Biochemist: How does an antibody grip a surface crowded with carboxylates, which are costly to strip of water, and interspersed with hydrophobic side chains? That is the problem posed by this site on the B5 domain of the phenylalanine--tRNA ligase beta subunit from Halobacterium salinarum.

The target is: FAVRTKHVSHDRIETLLGVEFTTEAVVDLAERAGLDATPTDDGYDVEIPPYRVDVRHPVDVVDDLGRAYDFNDLTP

The starting antibody Fv is: VH: QVQLVQSGAEVKKPGSSVKVSCKASGYTFTAASMHWVRQAPGQGLEWIGVIYLPFDYTAYNQKFKGRATITADKSTSTAYMELSSLRSEDTAVYYCARVLIKKSGGIRHEIVWGQGTLVTVSS VL: QIQLTQSPSSLSASVGDRVTITCSASSSVYGIYWYQQKPGKAPKAWIYKTSNLLSGVPSRFSGSGSGTDYTLTISSLQPEDFATYYCQQTYHLPKTFGGGTKVEIK

Computed backbone of the complex, before any changes:
Amino acid sequence: FAVRTKHVSHDRIETLLGVEFTTEAVVDLAERAGLDATPTDDGYDVEIPPYRVDVRHPVDVVDDLGRAYDFNDLTP
Amino acid sequence: QVQLVQSGAEVKKPGSSVKVSCKASGYTFTAASMHWVRQAPGQGLEWIGVIYLPFDYTAYNQKFKGRATITADKSTSTAYMELSSLRSEDTAVYYCARVLIKKSGGIRHEIVWGQGTLVTVSS
Amino acid sequence: QIQLTQSPSSLSASVGDRVTITCSASSSVYGIYWYQQKPGKAPKAWIYKTSNLLSGVPSRFSGSGSGTDYTLTISSLQPEDFATYYCQQTYHLPKTFGGGTKVEIK
Repeated sequence: FAVRTKHVSHDRIETLLGVEFTTEAVVDLAERAGLDATPTDDGYDVEIPPYRVDVRHPVDVVDDLGRAYDFNDLTP
Repeated sequence: QVQLVQSGAEVKKPGSSVKVSCKASGYTFTAASMHWVRQAPGQGLEWIGVIYLPFDYTAYNQKFKGRATITADKSTSTAYMELSSLRSEDTAVYYCARVLIKKSGGIRHEIVWGQGTLVTVSS
Repeated sequence: QIQLTQSPSSLSASVGDRVTITCSASSSVYGIYWYQQKPGKAPKAWIYKTSNLLSGVPSRFSGSGSGTDYTLTISSLQPEDFATYYCQQTYHLPKTFGGGTKVEIK
């Protein structure tokens, strides 16, 4: 079974989420989202579980990271 | 207006602890990170650690591991940094700083520093 | 940890001079922040993500670079630019600052 992998730039994550992150914080955030992120020269190669058919594009990865970051709990 | 107002200067003896506060206003406190940085007299800047409030994540410079504790009180919009087992080389100005990347009105990066808190450790 | 080496550690320059400060990282980073600090004051954010000026920063300032090598340039030095400048990487723990470059009046 081939592992699906999506590349997401570090800068794109910070821009879309509006938060400055360290690499380690992004890796931890990915783990909380059920994703496995491996740092690269400019971002991350993110392994996608086979059952996550909804994660098709880099922006879907960022959406998962945003949910794990818990932005929505700060808005009543 | 975003403001970070820190507690006043402190004089401490070696071996004791200090807890510096940083009260935030003008933004949603729990939507951002809070960083702590220090500067010894005549020296450069040194990062201590961070709290990312939305997902309750803290990280520390290993130099301060075991001695530094960063916390926050969401009800008072106040962040704290406590440093224990103080030594004379811990004499420094301690700063809190908040980093936010705003998306509305175009991408704007916003970095605000507190005024600094002088901690003097002397026998 | 990623070390940032700033060069020079200090410099003397005249009003109107072109000034270039370098920041060299021990391994690749995604970009560099620059701060300006005057004596007795908190640092002020100056440039974020290598080349983006913060609000209120004069256009004579510019930043560039990638990978391990970054620069801050002042095209025509003004009296208010005499300060210490620090670079910072935020990519890898611990976040680290360069040692600073003090820009003094000649």

Structural biologist: All the structures and binding effects here are computed, not measured. HC and LC mark the binder's heavy and light chains, each numbered sequentially. At the start, HC Phe55 lies against target Phe21, Leu29, Arg32 and Tyr69, while HC Tyr52 and CDR-H3 meet the target loop around Val19. CDR-L3 hydrogen-bonds to target Thr23 and Glu24. LC Lys49 forms salt bridges with target Asp11 and Glu14, and LC Lys95 with Glu20.

Biochemist: What does HC K103L + LC Y91Q + LC L93T do to affinity?

Structural biologist: It reduces predicted affinity. In the starting design, our baseline, HC Lys103 touches target Leu16 and Leu17 and hydrogen-bonds to the Leu16 backbone, while LC Tyr91 and Leu93 hold target Thr22 through Glu24. The mutant cannot be placed reliably, so its contacts offer no explanation.

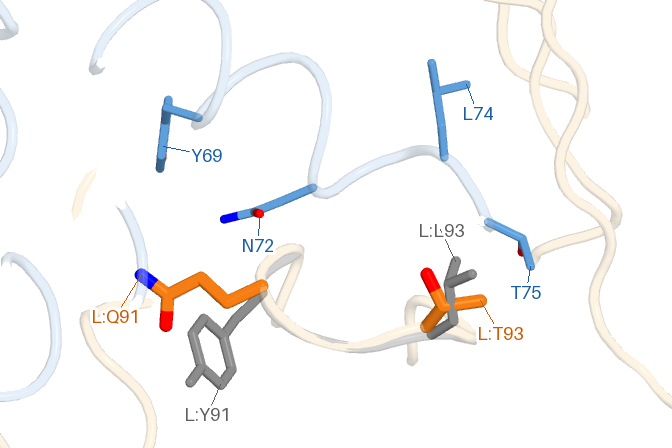
LC Y91Q + LC L93T near target Tyr69, Asn72 and Leu74, with the old binder laid onto the new pose, old side chains gray, new ones orange and target residues blue. Each close-up shows one of several predicted models, with close polar atoms joined by dashes; the text counts only contacts that most of the models share.

Biochemist: Is HC I101V + LC Y91Q + LC L93T a poorer binder than the baseline?

Structural biologist: No, it is predicted to bind better, and becomes the baseline. HC Val101 keeps the backbone hydrogen bond to target Gly18, with less packing around it. LC Gln91 and Thr93 likewise shed packing but keep their backbone bonds to target Thr23 and Glu24; polar side chains may suit that polar helix end. HC Ala31 now reaches target Asp73, and LC His92 target Thr23. The previous mutant has the same LC substitutions, so the difference lies in shortening HC 101, keeping HC Lys103, or both.

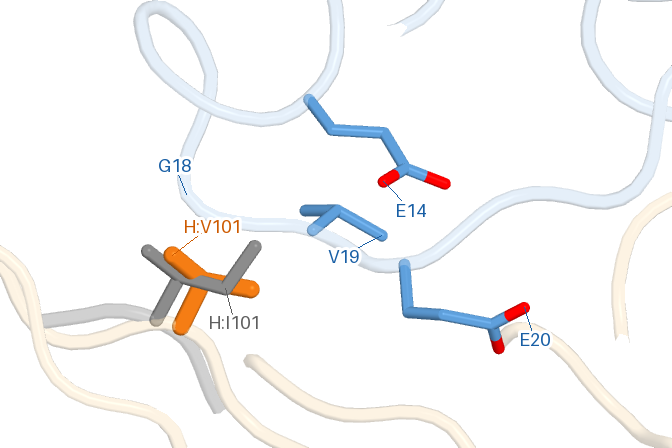
HC I101V beside target Glu14, Gly18, Val19 and Glu20.

Biochemist: Does the antibody bind better with HC A32G + HC P54S + LC Y30L?

Structural biologist: Yes, better in the prediction, and all three carry forward. HC Gly32 gains a backbone hydrogen bond to target Tyr69, where alanine has no steady contact. HC Ser54 keeps proline's contact with Tyr69 and adds hydrogen bonds to target Tyr69, Asp73 and the Asn72 backbone. Serine offers a hydroxyl and a backbone NH, both absent from proline. LC Leu30 stays against target His10 and Asp42 but leaves Asp41. The new bonds plausibly help, though no substitution is isolated.

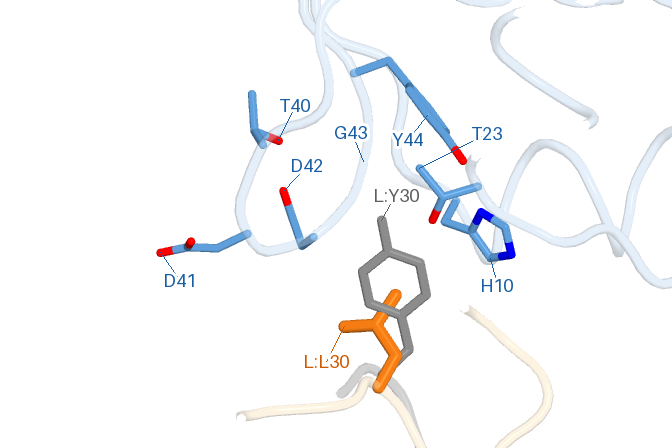
LC Y30L beside target His10, Asp41 and Asp42.

Biochemist: True or false: HC K103V + HC I107P + LC T93S strengthens binding.

Structural biologist: False; predicted binding gets far weaker. In the baseline, HC Lys103 bonds to the target Leu16 backbone, HC Ile107 rests on target Thr15, and LC Thr93 bonds to target Glu24. Valine and proline together might distort CDR-H3, but there is no dependable complex to show it.

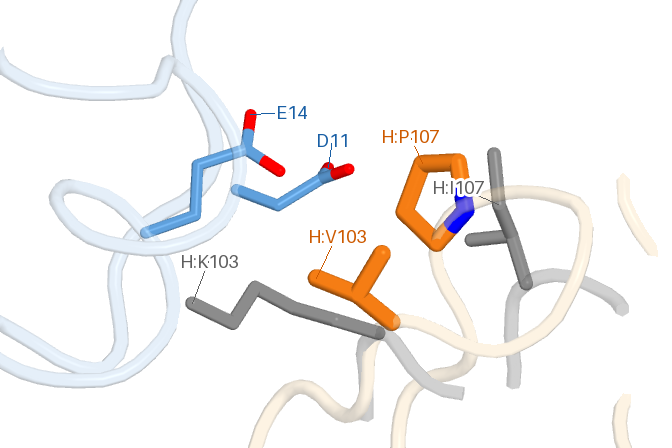
HC K103V + HC I107P near target Asp11 and Glu14, with the old binder laid onto the new pose.

Biochemist: Does HC F55Y + LC T90S + LC Q91L give better affinity than the baseline has?

Structural biologist: No, much poorer predicted affinity, with no clear binding mode. Tyrosine adds a hydroxyl where HC Phe55 meets target Phe21 and Leu29, and leucine cannot make the side-chain hydrogen bond of LC Gln91 to target Thr23. Either could be costly. LC Thr90 only grazes target Glu20 through Thr22, but its replacement may contribute too.

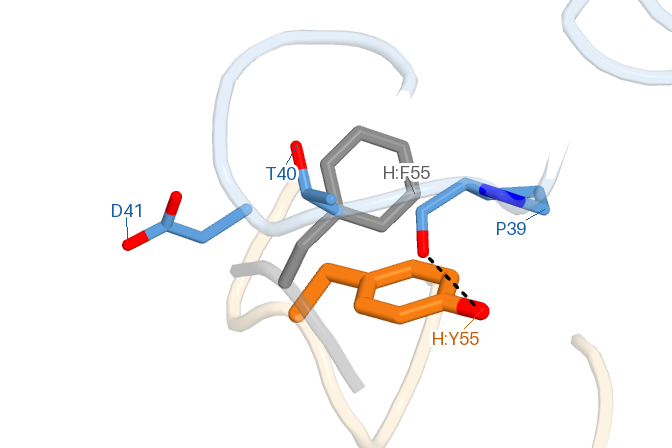
HC F55Y near target Pro39, Thr40 and Asp41, with the old binder superposed on the new pose.

Biochemist: How does HC K103V + LC H92Y + LC T93S affect affinity?

Structural biologist: It leaves predicted affinity about the same, so the baseline stays. HC Val103 trades lysine's contacts with target Leu16 and Leu17 for Thr15. LC Tyr92 touches target Thr23 as histidine does, LC Ser93 keeps only the backbone bond to target Glu24, and HC His109 picks up target Glu20. HC K103V + LC T93S is therefore tolerated alongside LC H92Y, though not alongside HC I107P.

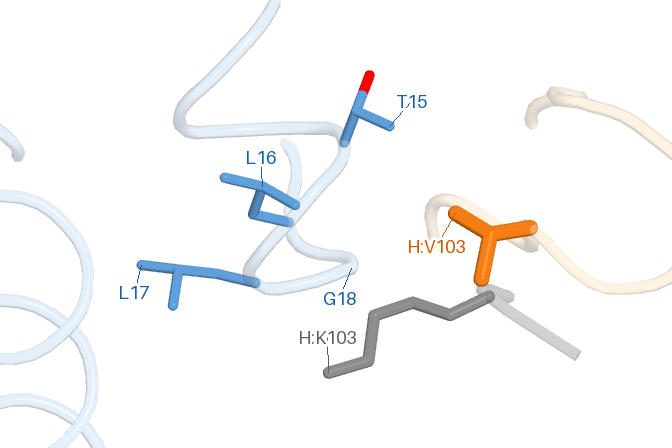
HC K103V beside target Thr15, Leu16, Leu17 and Gly18.

Biochemist: Is HC S54P + HC K103L + LC K95Y a poorer binder?

Structural biologist: Yes, far poorer by prediction, and its placement is uncertain. Proline removes the groups through which HC Ser54 donates hydrogen bonds around target Tyr69, leucine replaces the lysine at target Leu16, and tyrosine cannot reproduce the salt bridge from LC Lys95 to target Glu20. Losing positive charge against so acidic a surface may be part of the cost.

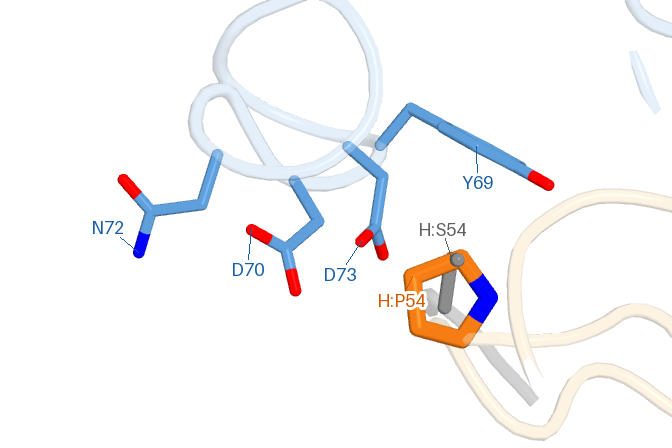
HC S54P beside target Tyr69, Asn72 and Asp73.

Biochemist: Does it bind better with HC S33N + HC S54T + HC Y57R?

Structural biologist: No, computed binding is much worse. In the baseline, HC Ser33 just brushes target Glu20, HC Ser54 bonds to target Tyr69 and Asp73, and HC Tyr57 lies against Ala25 and Asp28 on a target helix. Arginine could in principle pair with Asp28, but may cover that helix less well than a ring. Without a trustworthy structure, that remains conjecture.

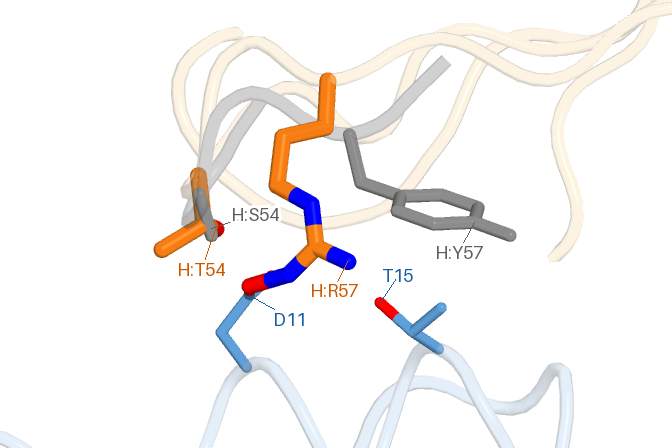
HC Y57R + HC S54T near target Asp11 and Thr15, with the old binder laid onto the new pose.

Biochemist: True or false: HC L53Q + HC Y57K + LC T93D strengthens binding.

Structural biologist: False; modelled binding weakens greatly, and no convincing arrangement emerges. The HC Tyr57 ring is again removed, and HC Leu53, whose backbone bonds to target Asn72, turns polar. Aspartate also puts a negative charge where LC Thr93 bonds to target Glu24, so repulsion is plausible.

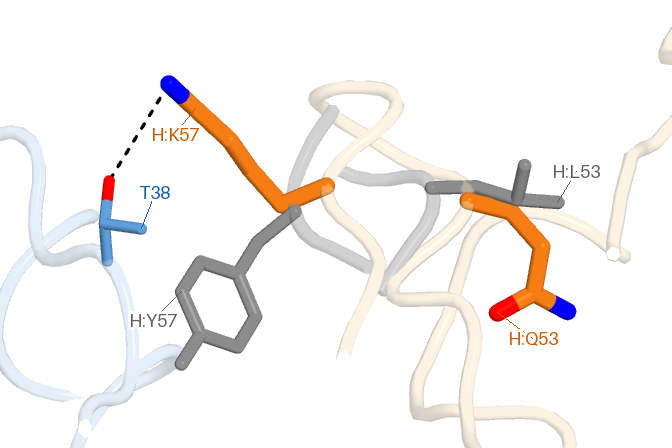
HC Y57K + HC L53Q near target Thr38, with the old binder superposed on the new pose.

Biochemist: Does HC S54P + HC V101I + HC K103L give better affinity?

Structural biologist: No, poorer predicted affinity. HC Pro54 exchanges serine's hydrogen bonds for contact with target Val19 and Phe71. HC Ile101 reaches target Glu14 and Glu20 and bonds to the Gly18 backbone, while HC Leu103 leaves target Leu16 for Thr15 and Leu74. Despite some gains elsewhere, HC Gly32, Tyr52 and Phe55 lose hydrogen bonds to target Tyr69, Glu20 and Arg32, respectively. The added packing seems not to repay those losses.

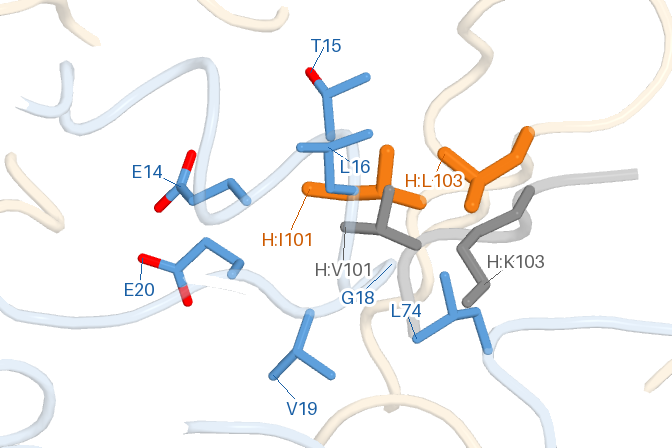
HC V101I + HC K103L beside target Glu14, Thr15, Gly18, Glu20 and Leu74.

Biochemist: What does HC Y52E + HC D56N + LC Q91S do to affinity?

Structural biologist: It sharply reduces predicted affinity, leaving the complex ill defined. HC Tyr52 covers target Val19 through Phe21 and Ala25, and bonds to the Glu20 and Thr22 backbone. Glutamate removes that ring and brings a carboxylate near Glu20, a likely penalty. The bonds from HC Asp56 to target Arg32 and Asn72, and from LC Gln91 to target Thr23, may also suffer.

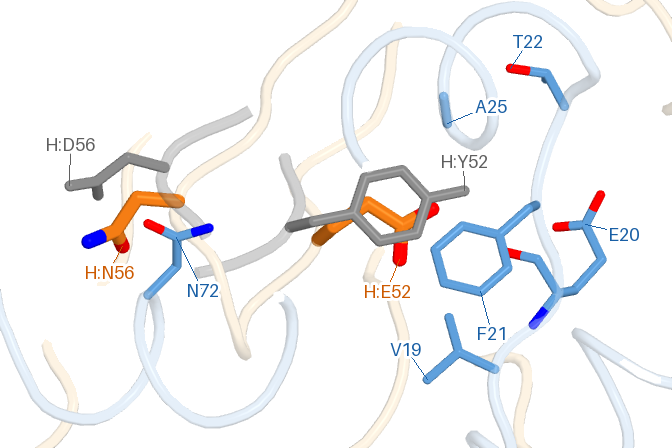
HC Y52E + HC D56N beside target Val19, Glu20, Phe21 and Asn72.

Biochemist: Is HC S54M + LC H92Y + LC T93S a poorer binder?

Structural biologist: No, it is predicted to be equivalent, and the baseline stands. LC Tyr92 still touches target Thr23, and LC Ser93 keeps the backbone bond to target Glu24. HC Met54 makes no lasting contact, and HC Gly32 loses its bond to target Tyr69. HC Phe55 shifts its packing from target Arg32 and Tyr69 to Leu65 and Gly66, and bonds to Arg67. That shift may compensate; serine's hydrogen bonds appear dispensable in this combination.

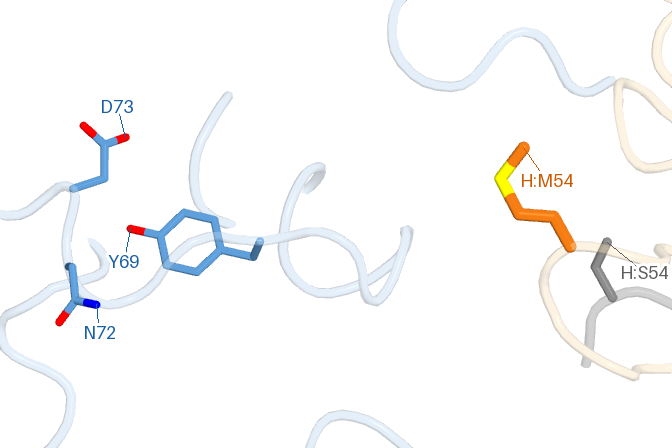
HC S54M beside target Tyr69, Asn72 and Asp73.

Biochemist: Does it bind better with HC S54K + HC Y57R + LC K49H?

Structural biologist: No, far worse in the prediction, with no settled orientation. The HC Ser54 hydroxyl and HC Tyr57 ring are gone, and a shorter, mostly neutral histidine is unlikely to preserve the salt bridges from LC Lys49 to target Asp11 and Glu14. Adding net positive charge is apparently not enough, even on this acidic target.

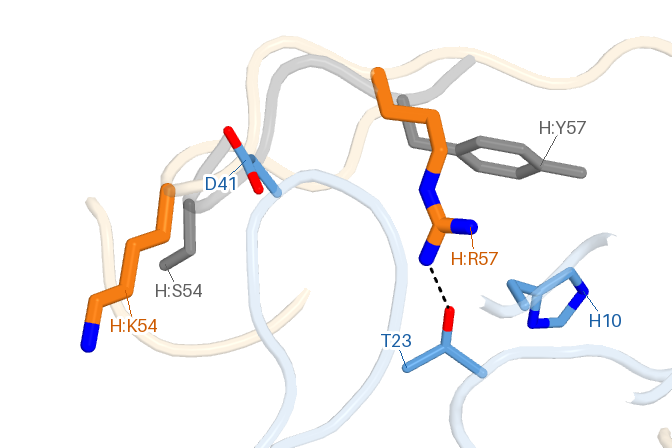
HC Y57R + HC S54K near target His10, Thr23 and Asp41, with the old binder laid onto the new pose.

Biochemist: True or false: HC M34I + HC I107P + HC H109Y strengthens binding.

Structural biologist: True, predicted binding improves slightly, making this the baseline. HC Tyr109 hydrogen-bonds to target Glu14 and leans on Glu20, whereas the shorter histidine has no steady contact. HC Pro107 gives up isoleucine's contact with target Thr15, and HC 34 has no regular target partner either way. Tyrosine's reach may explain the gain, though it is not isolated. HC I107P, part of an earlier large loss, is acceptable here.

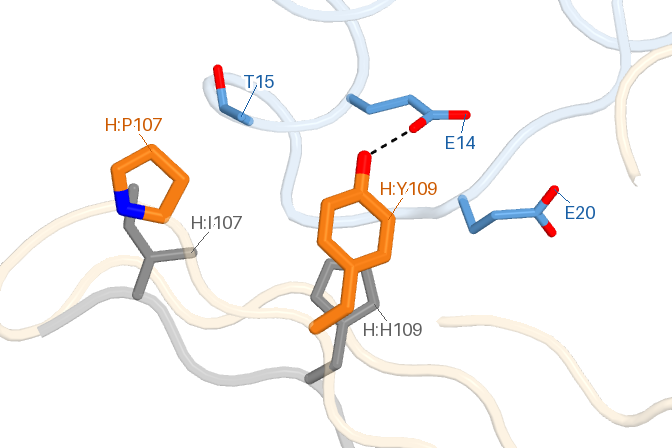
HC H109Y + HC I107P beside target Glu14, Thr15 and Glu20.

Biochemist: Does HC K103L + LC I32M + LC K95R give better affinity than that baseline has?

Structural biologist: No, far poorer predicted affinity, and the geometry is too uncertain to show why. Leucine again replaces the lysine bonded to target Leu16. Arginine keeps the charge of LC Lys95, but its bulkier tip may fit poorly by target Glu20 and Thr22. LC Ile32 has no steady target contact, so any effect there is probably indirect.

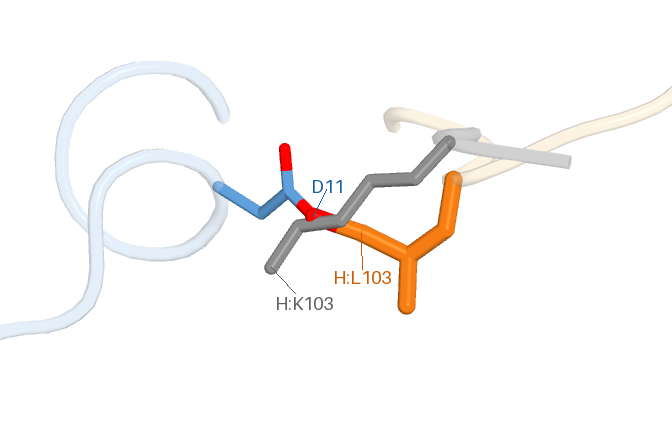
HC K103L near target Asp11, with the old binder superposed on the new pose.

Biochemist: Which design is best overall?

Structural biologist: The one carrying HC A32G + M34I + P54S + I101V + I107P + H109Y and LC Y30L + Y91Q + L93T. It is predicted to bind far better than the start, with moderate confidence in its modelled interface.

Its sequence is: VH: QVQLVQSGAEVKKPGSSVKVSCKASGYTFTAGSIHWVRQAPGQGLEWIGVIYLSFDYTAYNQKFKGRATITADKSTSTAYMELSSLRSEDTAVYYCARVLVKKSGGPRYEIVWGQGTLVTVSS VL: QIQLTQSPSSLSASVGDRVTITCSASSSVLGIYWYQQKPGKAPKAWIYKTSNLLSGVPSRFSGSGSGTDYTLTISSLQPEDFATYYCQQTQHTPKTFGGGTKVEIK

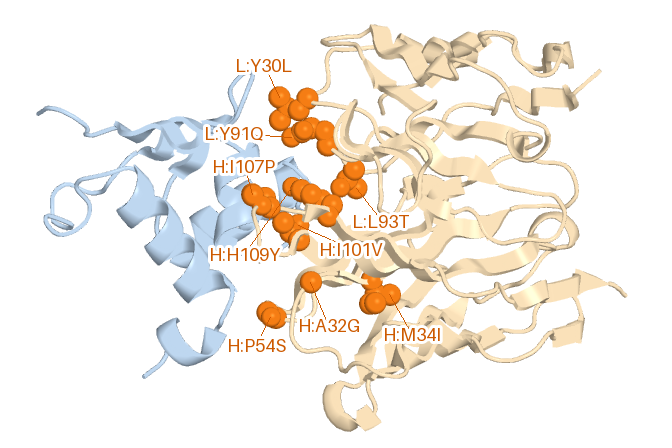
The whole final complex, with the target pale blue, the binder pale orange and side chains that differ from the start as orange spheres.

Biochemist: What does this target want from a binder?

Structural biologist: The predictions favor an aromatic CDR-H2: HC Tyr52 on the target loop around Phe21, HC Phe55 against target Phe21, Leu29 and Tyr69, and HC Tyr57 over target Ala25 and Asp28. They favor lysines at LC 49, facing target Asp11 and Glu14, and at LC 95, facing Glu20. Around these, they favor neutral hydrogen-bonding residues: LC Gln91 and Thr93 at target Thr23 and Glu24, HC Gly32 and Ser54 at target Tyr69, and HC Tyr109 at target Glu14. Modest aliphatic side chains serve at HC 101 and LC 30.

They disfavor combinations that put charges in place of the CDR-H2 tyrosines, add a hydroxyl to HC Phe55, replace the salt-bridging lysines, or set an acid beside target Glu24. Every mutant with HC K103L loses too, although valine there can be tolerated, as can methionine at HC 54. Because the substitutions come in groups, these preferences are firmer for combinations than for any single residue.